The target is the C-type lectin domain of human thrombomodulin. The site is a patch of loops beside a helix and a short stretch of strand, and the binder is an antibody Fv.

Target sequence: VEHDCFALYPGPATFLNASQICDGLRGHLMTVRSSVAADVISLLLNGDGGVGRRRLWIGLQLPPGCGDPKRLGPLRGFQWVTGDNNTSYSRWARLDLNGAPLCGPLCVAVSAAEATVPSEPIWEEQQCEVKADGFLCEF

Starting design: VH: QVQLVQSGAEVKKPGASVKVSCKAFGYTFTNHFIHWVRQAPGQGLEWVGWINPNSGGTNYAQKFQGRVTMTRDTSISTAYMELSRLRSDDTAVYYCARDSPYDNNFDIWGQGTMVTVSS VL: DIQMTQSPSSVSASVGDRVTIACRASESILDFLNWYQQRPGKAPQLLIYAADKLQSGVPSRFSGSGSGTDFTLTINSLQPEDFATYYCQQDFLGLITFGGGTKLEIK

Computed backbone of the complex, before any changes:
């Protein structure tokens, strides 16, 4: 079993720039394959010195096109940048798509509530060209 | 015409606080991060931090943690930087700058606000 | 933290000269480097972004080059308005660091 290293970078970035930066550091945008990975995000957010509400890119994106609304898996047609999409963990902020397909290109950022009790980061779909408040790299 | 217009010069005593404003014109205020950069007399540029005007989220350089607060009022397209417990070495011109849409370069700068801290 | 070192700290030159200013990063920053011009008493203005891309409205006598750790700004055929201070700035990792500046003075 390999142990990955993770880092939070609190600088504004588009998904493309964040991905290029992680690649340049010889890693990639973080894949959140389980609640263990989600706990790492919570630890990094606590250790970052109290930035308020933060949206952070993770390595999950939807290619151009619209998904089939009848084929709703845990990733909702999104793909990890690693290509390893056989995962069951998800924490989508929108719990119900009401049968409407999602149409790409879209990217995913995570955020944590500002509550005093730690919670699992939630996943939000975003336009890939907007800047998030930061990003997460996995090595 | 895209521009950032800052509040006027301030003279403060050590221990006081200062709040500098930065009003945006000619673009959608919430679409661009606002950075604050200061320059002491005869010195180079020093990054202070950024605010995301859409969310109000901030990130400060470590040197300023605990003394700086950045806020905004989206109804008047204005960003603010407040620096507390002023010291004489806080004497500087304080600039606000607009972040470009895709990179972290500063394509539009305010005119600067001179803050002088003296007893 | 990524440290940015500019050289020289000052240079004297004449109108019509070609000037080269260097900027070195303490770690690789790919092409995440920007150049600014600051005239006395004025706010900085963006000249070059992404190491070698000219900002709209900037004269073609300005050019940038480099990647990784070593970057240069070149001004061909200096004009009187080019006498100013020049700063490099990195935007890798989402951290913002400026070089110490290079003052270009008229001879």
């Amino acid at each position: 079993v390999e142990h990955d290293c993770f880092a939070l970078y609190p600088g504004p970035a588009t998904f493309l720039n964040a991905s290029q930066i992680c690649d340049g550091l010889r890693g990639h945008l973080m894949t959140v394959r389980s609640s263990v990975a989600a706990d790492v995000i919570s630890l990094l957010l606590n250790g970052d010195g109290g930035v308020g509400r933060r949206r952070l890119w993770i390595g999950l994106q939807l290619p151009p096109g619209c998904g089939d609304p009848k084929r709703l898996g845990p990733l909702r047609g999104f793909q990890w940048v690693t290509g390893d999409n056989n995962t069951s963990y998800s924490r989508w902020a929108r719990l119900d798509l009401n049968g409407a397909p999602l149409c790409g290109p879209l990217c995913v950022a995570v955020s944590a509530a500002e509550a005093t009790v730690p919670s699992e980061p939630i996943w939000e779909e975003q336009q890939c060209e907007v800047k998030a408040d930061g990003f997460l790299c996995e090595f | 015409q895209v521009q950032l217009v800052q509040s006027g010069a301030e003279v403060k005593k050590p221990g006081a606080s200062v709040k500098v404003s930065c009003k945006a014109f000619g673009y959608t205020f919430t679409n661009h991060f606002i950075h604050w950069v200061r320059q002491a007399p005869g010195q180079g540029l020093e990054w202070v931090g950024w605010i995301n005007p859409n969310s109000g989220g901030t990130n400060y350089a470590q040197k300023f943690q605990g003394r700086v607060t950045m806020t905004r009022d989206t109804s008047i397209s204005t960003a603010y930087m407040e620096l507390s417990r002023l010291r004489s070495d806080d004497t500087a011109v304080y600039y606000c700058a607009r972040d470009s849409p895709y990179d972290n370069n500063f394509d539009i700068w305010g005119q600067g606000t001179m803050v002088t801290v003296s007893s | 933290d990524i440290q940015m070192t500019q050289s020289p700290s000052s240079v004297s030159a004449s109108v019509g000269d070609r000037v080269t200013i260097a900027c070195r990063a303490s770690e690789s920053i790919l092409d995440f480097l920007n150049w600014y011009q600051q005239r006395p008493g004025k706010a900085p203005q963006l000249l070059i972004y992404a190491a070698d891309k000219l900002q709209s409205g900037v004269p073609s006598r300005f050019s940038g080059s480099g990647s990784g750790t070593d970057f240069t700004l070149t001004i061909n055929s200096l004009q009187p308005e080019d006498f100013a201070t020049y700063y490099c700035q990195q935007d890798f990792l989402g951290l913002i660091t400026f070089g110490g500046g290079t003052k270009l003075e008229i001879k």

Every structure here is computed, and every binding change is a prediction rather than a measurement. Binder residues carry H: or L: for the heavy or light chain and are numbered sequentially along each; target residues have no prefix. Each candidate is made from, and compared with, the best design so far, called the parent.

## Candidate 1: CDR-H2 and CDR-L1

H:Gly57 grazes Arg53, while L:Phe32 rests against Asn17 and Ile21. What do H:G57Q and L:F32Y do to predicted binding?

Result: Nothing notable, so the parent stays. The glutamine hydrogen-bonds to the Val51 and Arg53 backbones and the tyrosine to Gln20, without evident net benefit.

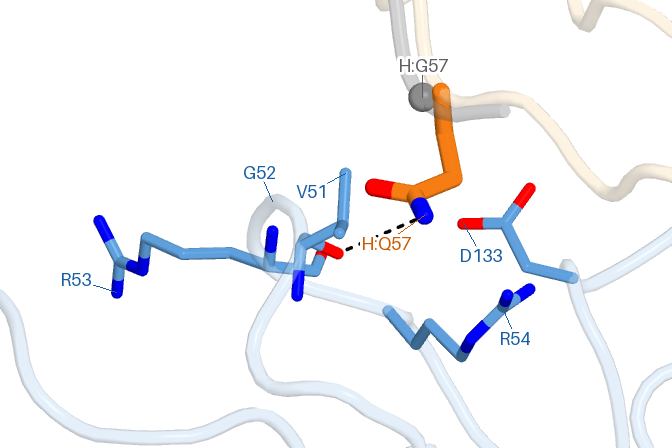
H:G57Q near Val51, Arg53 and Asp133, with the old side chain gray, the new one orange and target residues blue. Only one of the repeated predictions is pictured each time, with dashes for its possible hydrogen bonds; some don't hold up in repeat predictions, and the text doesn't count them.

## Candidate 2: moving a charge

In CDR-H3, H:Asp103 hydrogen-bonds to Asn17, and H:Asn104 to Lys131 and the Pro12 backbone. What is the expected outcome of H:D103G with H:N104D?

Result: Probably diminished binding. H:Asp104 forms a salt bridge with Lys131, which apparently cannot repay the lost bonds to Asn17 and Pro12.

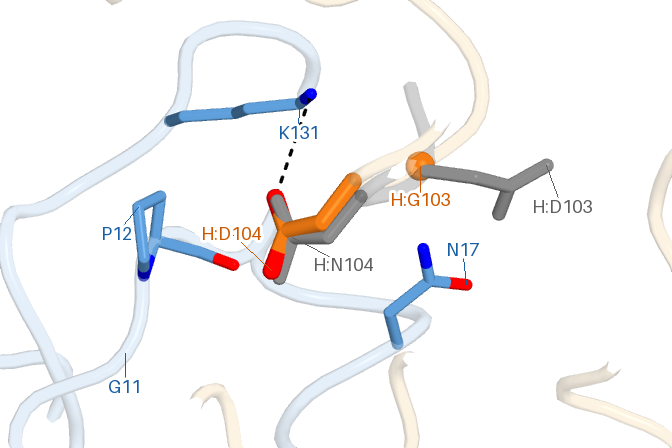
H:D103G and H:N104D near Pro12, Asn17 and Lys131.

## Candidate 3: two heavy-chain loops

H:Tyr102 lies against Thr14 and Glu129, while H:Gly57 makes little contact. Are H:G57N and H:Y102T expected to increase affinity?

Result: Yes, an increase is expected, and this becomes the parent. H:Asn57 hydrogen-bonds to Asp133 and the Arg53 backbone, the H:Thr58 backbone engages Arg54, and H:Thr102 keeps a backbone bond to Asn17. Better anchoring of CDR-H2 may help, though neither replacement is tested alone.

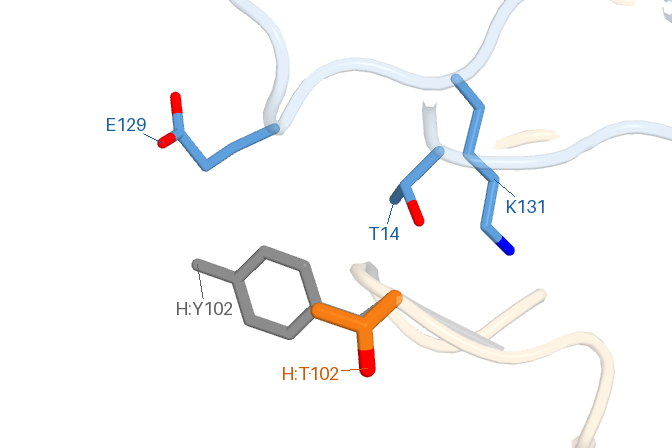
H:Y102T near Thr14, Glu129 and Lys131.

## Candidate 4: CDR-H3 and CDR-L3

H:Ser100 holds Lys131 through its backbone, H:Pro101 skims the target, and L:Leu93 meets Tyr9. What consequence do H:S100A, H:P101E and L:L93I have?

Result: Predicted binding becomes slightly stronger, and all three carry forward. The contacts hardly change and do not explain the gain.

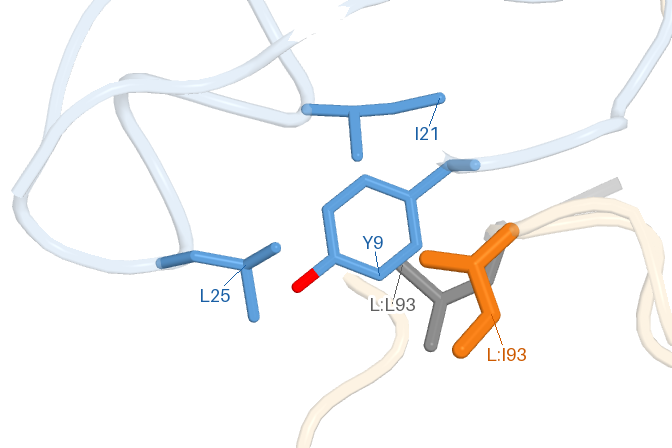
L:L93I near Tyr9, Ile21 and Leu25.

## Candidate 5: larger side chains

H:Thr102 touches Thr14, L:Ile93 touches Tyr9, and L:Gly94 brushes Pro10. Is the H:T102Y, L:I93F, L:G94S variant stronger or weaker than the parent?

Result: Far weaker, by prediction. The tyrosine regains Glu129 and the serine meets Pro10, but L:Phe93 loses Tyr9. The ring may fit poorly there, although any of the three could be responsible.

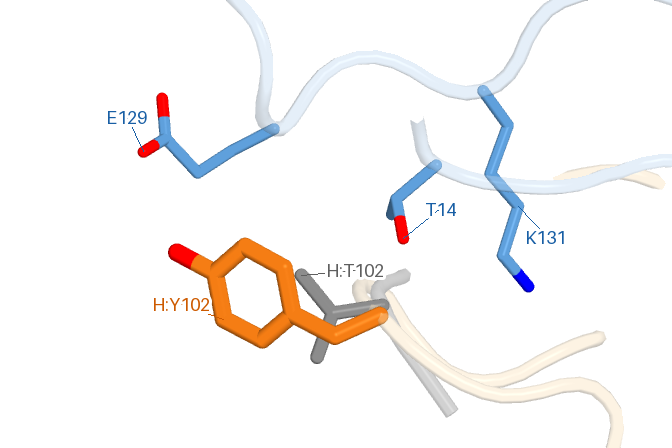
H:T102Y near Thr14, Glu129 and Lys131.

## Candidate 6: around Pro10

In CDR-H2, H:Trp50 covers Pro12 and Asp133 and bonds to the backbone of Pro10, a residue H:Asn59 also touches. What do H:W50Y and H:N59D do to binding?

Result: They weaken predicted binding. H:Asp59 pairs with Arg54, but the tyrosine reaches only Gly11 and Pro12, and H:Asn52 loses its bond to Asp133. The broader tryptophan ring may suit this surface better.

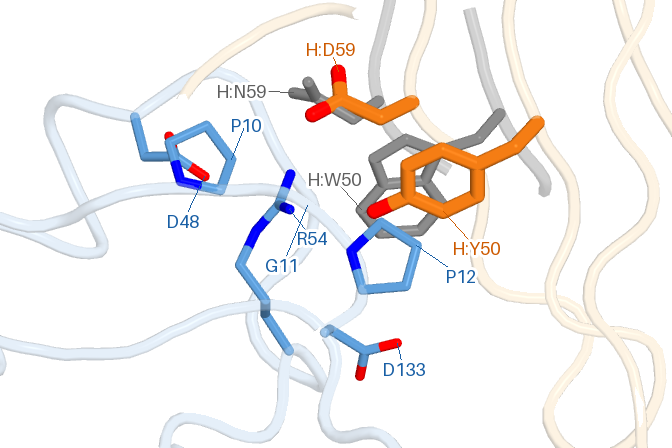
H:W50Y and H:N59D near Pro10, Pro12, Arg54 and Asp133.

## Candidate 7: facing the helix

L:Phe32 sits on helix residues Asn17 and Ile21. What is the expected outcome of L:F32E?

Result: Probably diminished binding. Glutamate hydrogen-bonds to Asn17 but abandons Ile21, suggesting that this nonpolar spot prefers a ring to a charge.

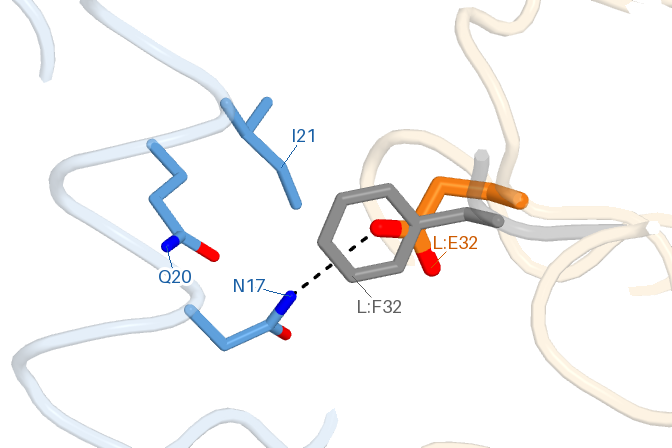
L:F32E near Asn17, Gln20 and Ile21.

## Candidate 8: hydrophobic bulk

H:Asn57 bonds to Arg53 and Asp133, the H:Thr58 backbone bonds to Arg54, and L:Gly94 makes only glancing contact. Are H:N57W, H:T58M and L:G94L expected to increase affinity?

Result: No; a decrease is expected. Tryptophan reaches Leu8 and Leu56, methionine Gly49, and leucine Phe135. However, those hydrogen bonds vanish and H:Trp50 leaves Pro12, so the bulk may disturb the fit.

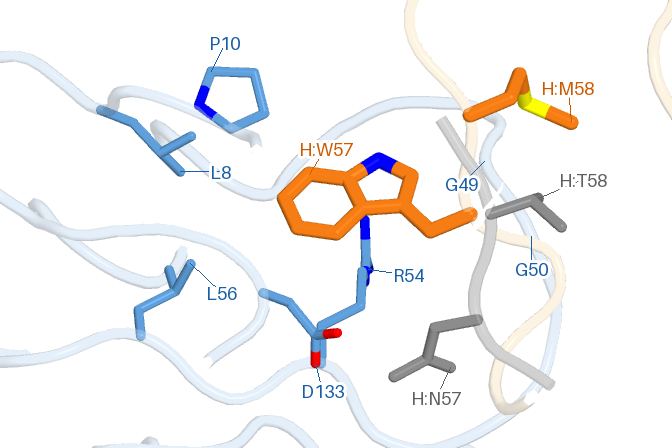
H:N57W and H:T58M near Leu8, Gly49, Arg54 and Asp133.

## Candidate 9: a ring and two charges

H:Trp50 spans Pro10, Pro12 and Asp133, H:Glu101 skims Glu129 and Lys131, and H:Thr102 touches Thr14. What consequence do H:W50H, H:E101K and H:T102E have?

Result: Modelled binding becomes weaker. Histidine retains only Pro12, the lysine makes little contact, and H:Glu102 loses Thr14. The smaller ring is again a plausible cause.

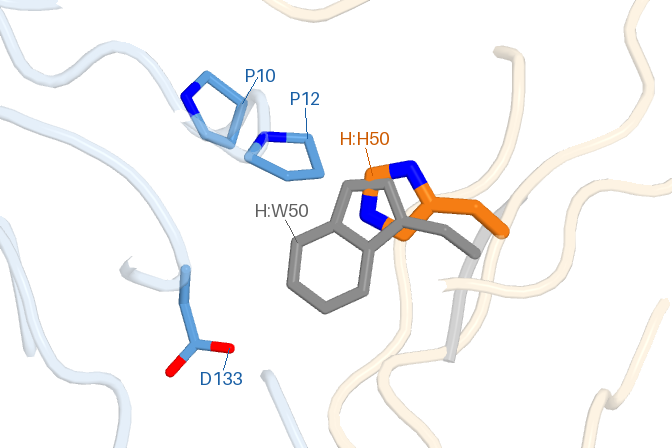
H:W50H near Pro10, Pro12 and Asp133.

## Candidate 10: an aspartate in CDR-L3

L:Leu95 has no consistent contact with the target. Is the L:L95D variant stronger or weaker than the parent?

Result: Stronger in the prediction, making it the new parent. The aspartate has no lasting target contact either, but H:Trp50 now meets Gly11, H:Asp99 meets Pro12, and L:Ile93 meets Leu25. The effect is probably indirect, and comes despite H:Trp50 losing its hydrogen bond to Pro10.

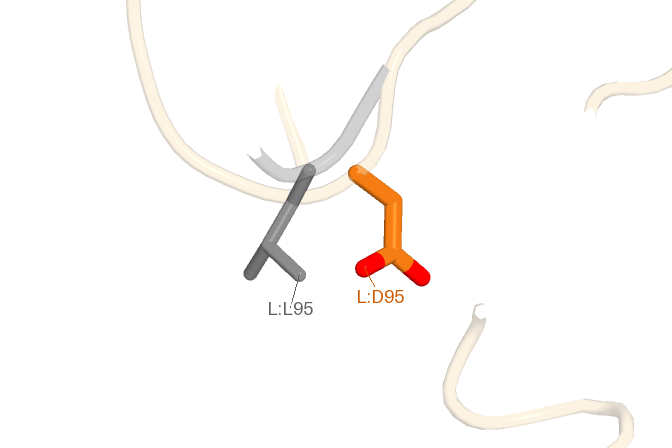
L:L95D, with no target residue close enough to draw.

## Candidate 11: around Pro12 and Lys131

H:Trp50 covers Pro10 through Pro12, H:Asp99 forms a salt bridge with Lys131, and H:Asn104 now only grazes the target. What do H:W50Q, H:D99L and H:N104D do to binding?

Result: They greatly weaken predicted binding. Glutamine keeps only Pro12, and leucine touches Lys131 without balancing its charge. A new bridge from H:Asp104 to Lys131 apparently cannot offset these losses.

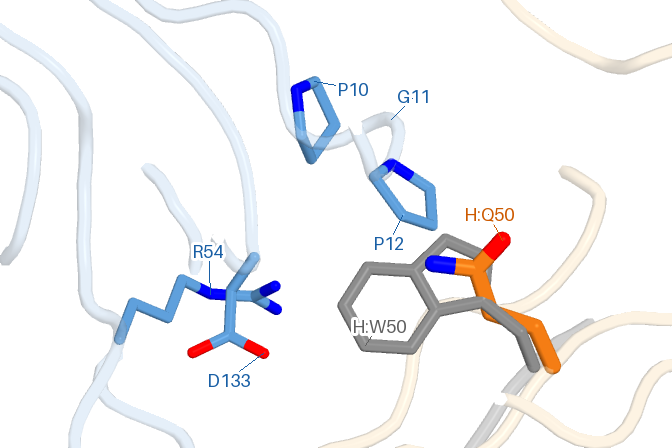
H:W50Q near Pro10, Gly11, Pro12 and Asp133.

## Candidate 12: an amide in CDR-H3

H:Thr102 now sits loosely by Thr14 and Asn17. What is the expected outcome of H:T102N?

Result: Probably unchanged binding, and the parent stays. Asparagine bonds to Asn17 through its backbone, which needs no particular side chain.

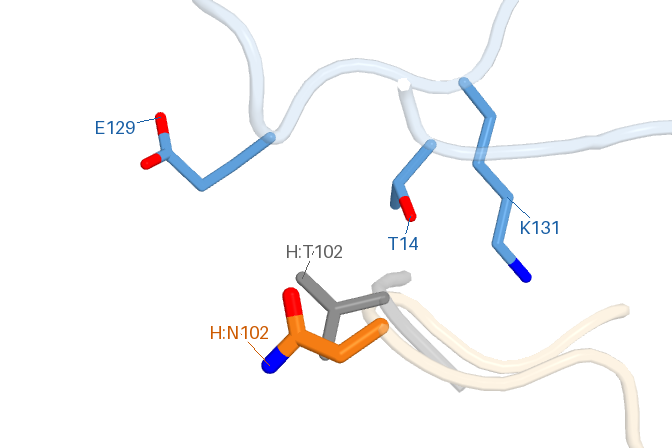
H:T102N near Thr14, Glu129 and Lys131.

## Candidate 13: back to proline

H:Glu101 scarcely reaches Glu129 and Lys131. Is H:E101P expected to increase affinity?

Result: No; no change is expected, and glutamate stays. Proline also makes little contact, suggesting that this position contributes little.

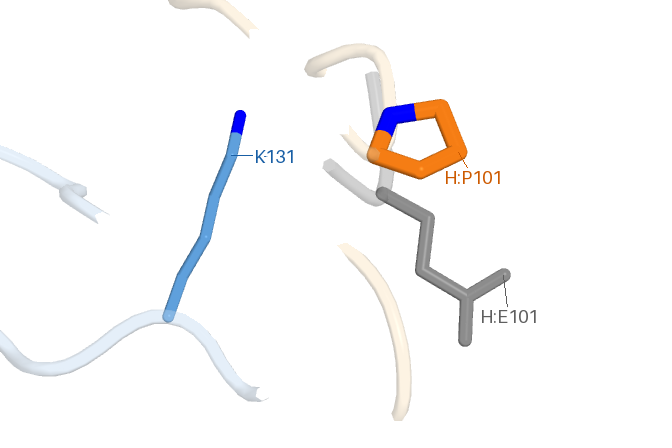
H:E101P near Lys131.

## Candidate 14: back to serine

The H:Ala100 backbone bonds to Lys131. What consequence does H:A100S have?

Result: None of note for computed binding, so alanine stays. Serine makes the same backbone bond, which likely explains the tie.

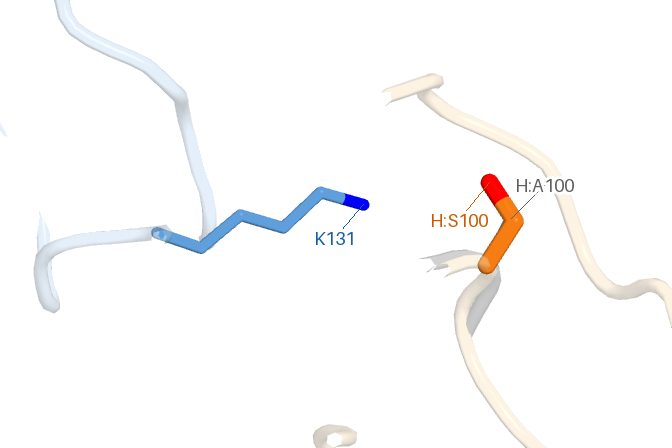
H:A100S near Lys131.

## Candidate 15: two asparagines

H:Asn57 now hydrogen-bonds to Arg54 and Asp133, while H:Asn104 brushes Pro12, Asn17 and Lys131. Is the H:N57E, H:N104I variant stronger or weaker than the parent?

Result: Neither; it is predicted to be about on par and is set aside. Glutamate bonds to the Arg53 backbone and isoleucine leans on Asn17, perhaps an even trade.

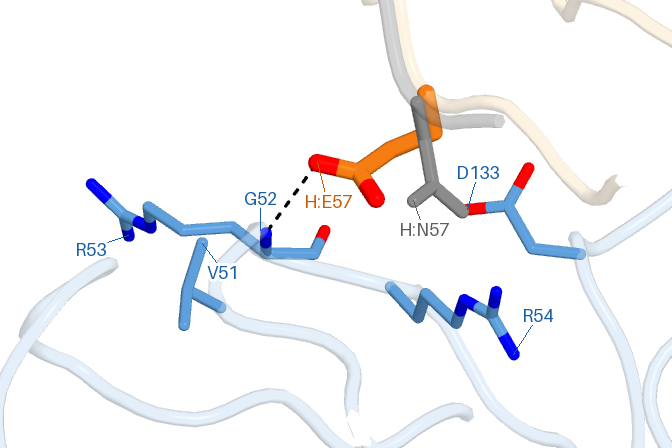
H:N57E near Gly52, Arg53, Arg54 and Asp133.

## Candidate 16: the same pair plus CDR-L3

The asparagines start from those same contacts, and L:Phe92 covers Ile21 and Leu25. What do H:N57Q, H:N104L and L:F92L do to binding?

Result: Predicted binding holds steady, and the parent stays. Glutamine bonds to the Val51 and Arg53 backbones, H:Leu104 meets Asn17, and L:Leu92 keeps only Ile21. Gains and losses may cancel.

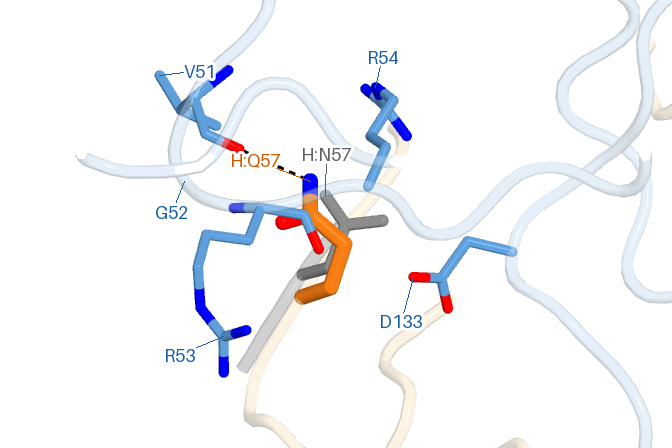
H:N57Q near Val51, Arg53, Arg54 and Asp133.

## Candidate 17: around Asp133

H:Asn52 and H:Asn57 both hydrogen-bond to Asp133, while H:Thr102 touches the target only lightly. What is the expected outcome of H:N52R, H:N57F and H:T102S?

Result: Probably diminished binding. Arginine forms a salt bridge with Asp133 and the serine backbone bonds to Asn17, but H:Phe33 and H:Trp50 lose Asp133. H:Phe57 lies along Val51 to Arg54 without hydrogen bonds, so crowding and lost polar contacts may both matter.

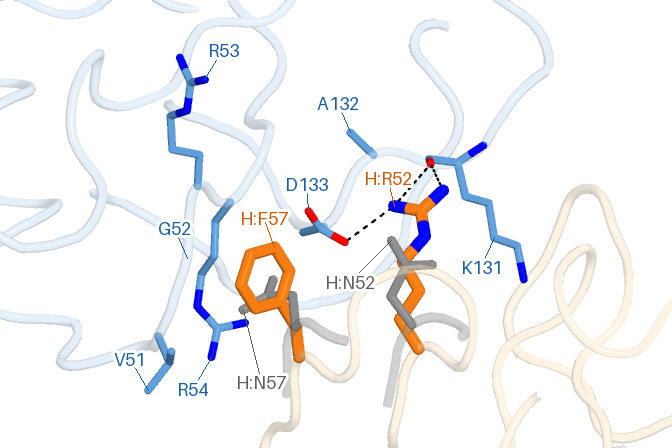
H:N57F and H:N52R near Arg53, Arg54, Lys131 and Asp133.

## Candidate 18: an acid and a hydroxyl

H:Ser55 skims Arg53 and Asp133, and L:Phe92 rests on Ile21 and Leu25. Are H:S55D and L:F92Y expected to increase affinity?

Result: No; no change is expected, and neither is kept. Tyrosine preserves both helix contacts. H:Asp55 puts a like charge near Asp133, perhaps offset by new hydrogen bonds elsewhere in CDR-H2.

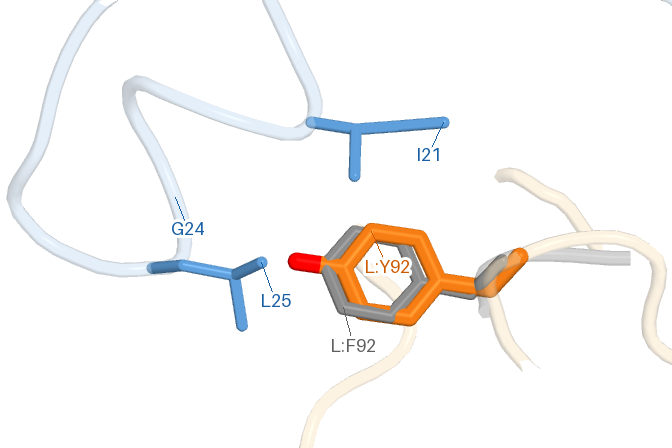
L:F92Y near Ile21, Gly24 and Leu25.

## What this target wants

Candidate 10 is the best design, with far better predicted binding than the start and a confidently modelled interface. It carries H:G57N, H:S100A, H:P101E, H:Y102T, L:L93I and L:L95D.

Final design: VH: QVQLVQSGAEVKKPGASVKVSCKAFGYTFTNHFIHWVRQAPGQGLEWVGWINPNSGNTNYAQKFQGRVTMTRDTSISTAYMELSRLRSDDTAVYYCARDAETDNNFDIWGQGTMVTVSS VL: DIQMTQSPSSVSASVGDRVTIACRASESILDFLNWYQQRPGKAPQLLIYAADKLQSGVPSRFSGSGSGTDFTLTINSLQPEDFATYYCQQDFIGDITFGGGTKLEIK

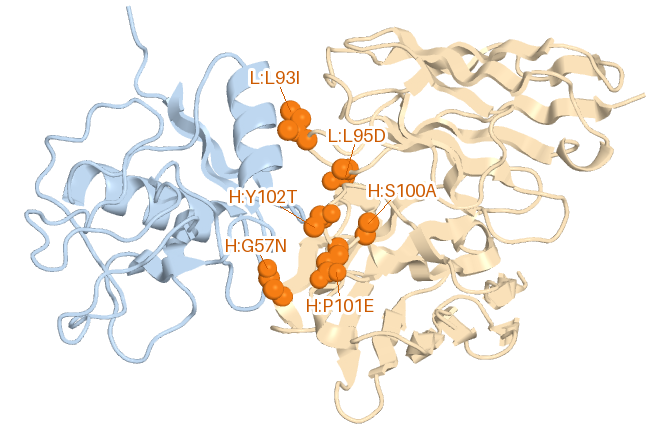
The whole final complex, with the target pale blue, the binder pale orange and side chains that differ from the start as orange spheres.

The predictions favor broad aromatic cover over Pro12 and its surroundings, supplied by H:Trp50 and H:Phe33. Beside it, the target's charges want polar partners: H:Asp99 and the CDR-H3 backbone for Lys131, H:Asn52 and H:Asn57 for Asp133, and H:Asn57 and the H:Thr58 backbone for Arg54. Glutamine or glutamate can stand in for H:Asn57 in the combinations tried.

On the light chain, they favor nonpolar side chains, with L:Phe32, L:Phe92 and L:Ile93 covering Ile21, Leu25 and Tyr9. Tyrosine appears acceptable in place of either phenylalanine. They also favor L:Asp95, the only replacement to improve predicted binding on its own, despite its lack of steady target contact. H:Ala100, H:Glu101 and H:Thr102 each tolerate the single replacement tried.

The predictions argue against glutamate in place of L:Phe32. With less certainty, because these replacements come in groups, they also argue against shrinking H:Trp50, removing H:Asp99 or H:Asp103, and putting aromatic rings in place of H:Asn57 or L:Ile93. A new salt bridge is no guarantee of better predicted binding when existing contacts are lost along the way.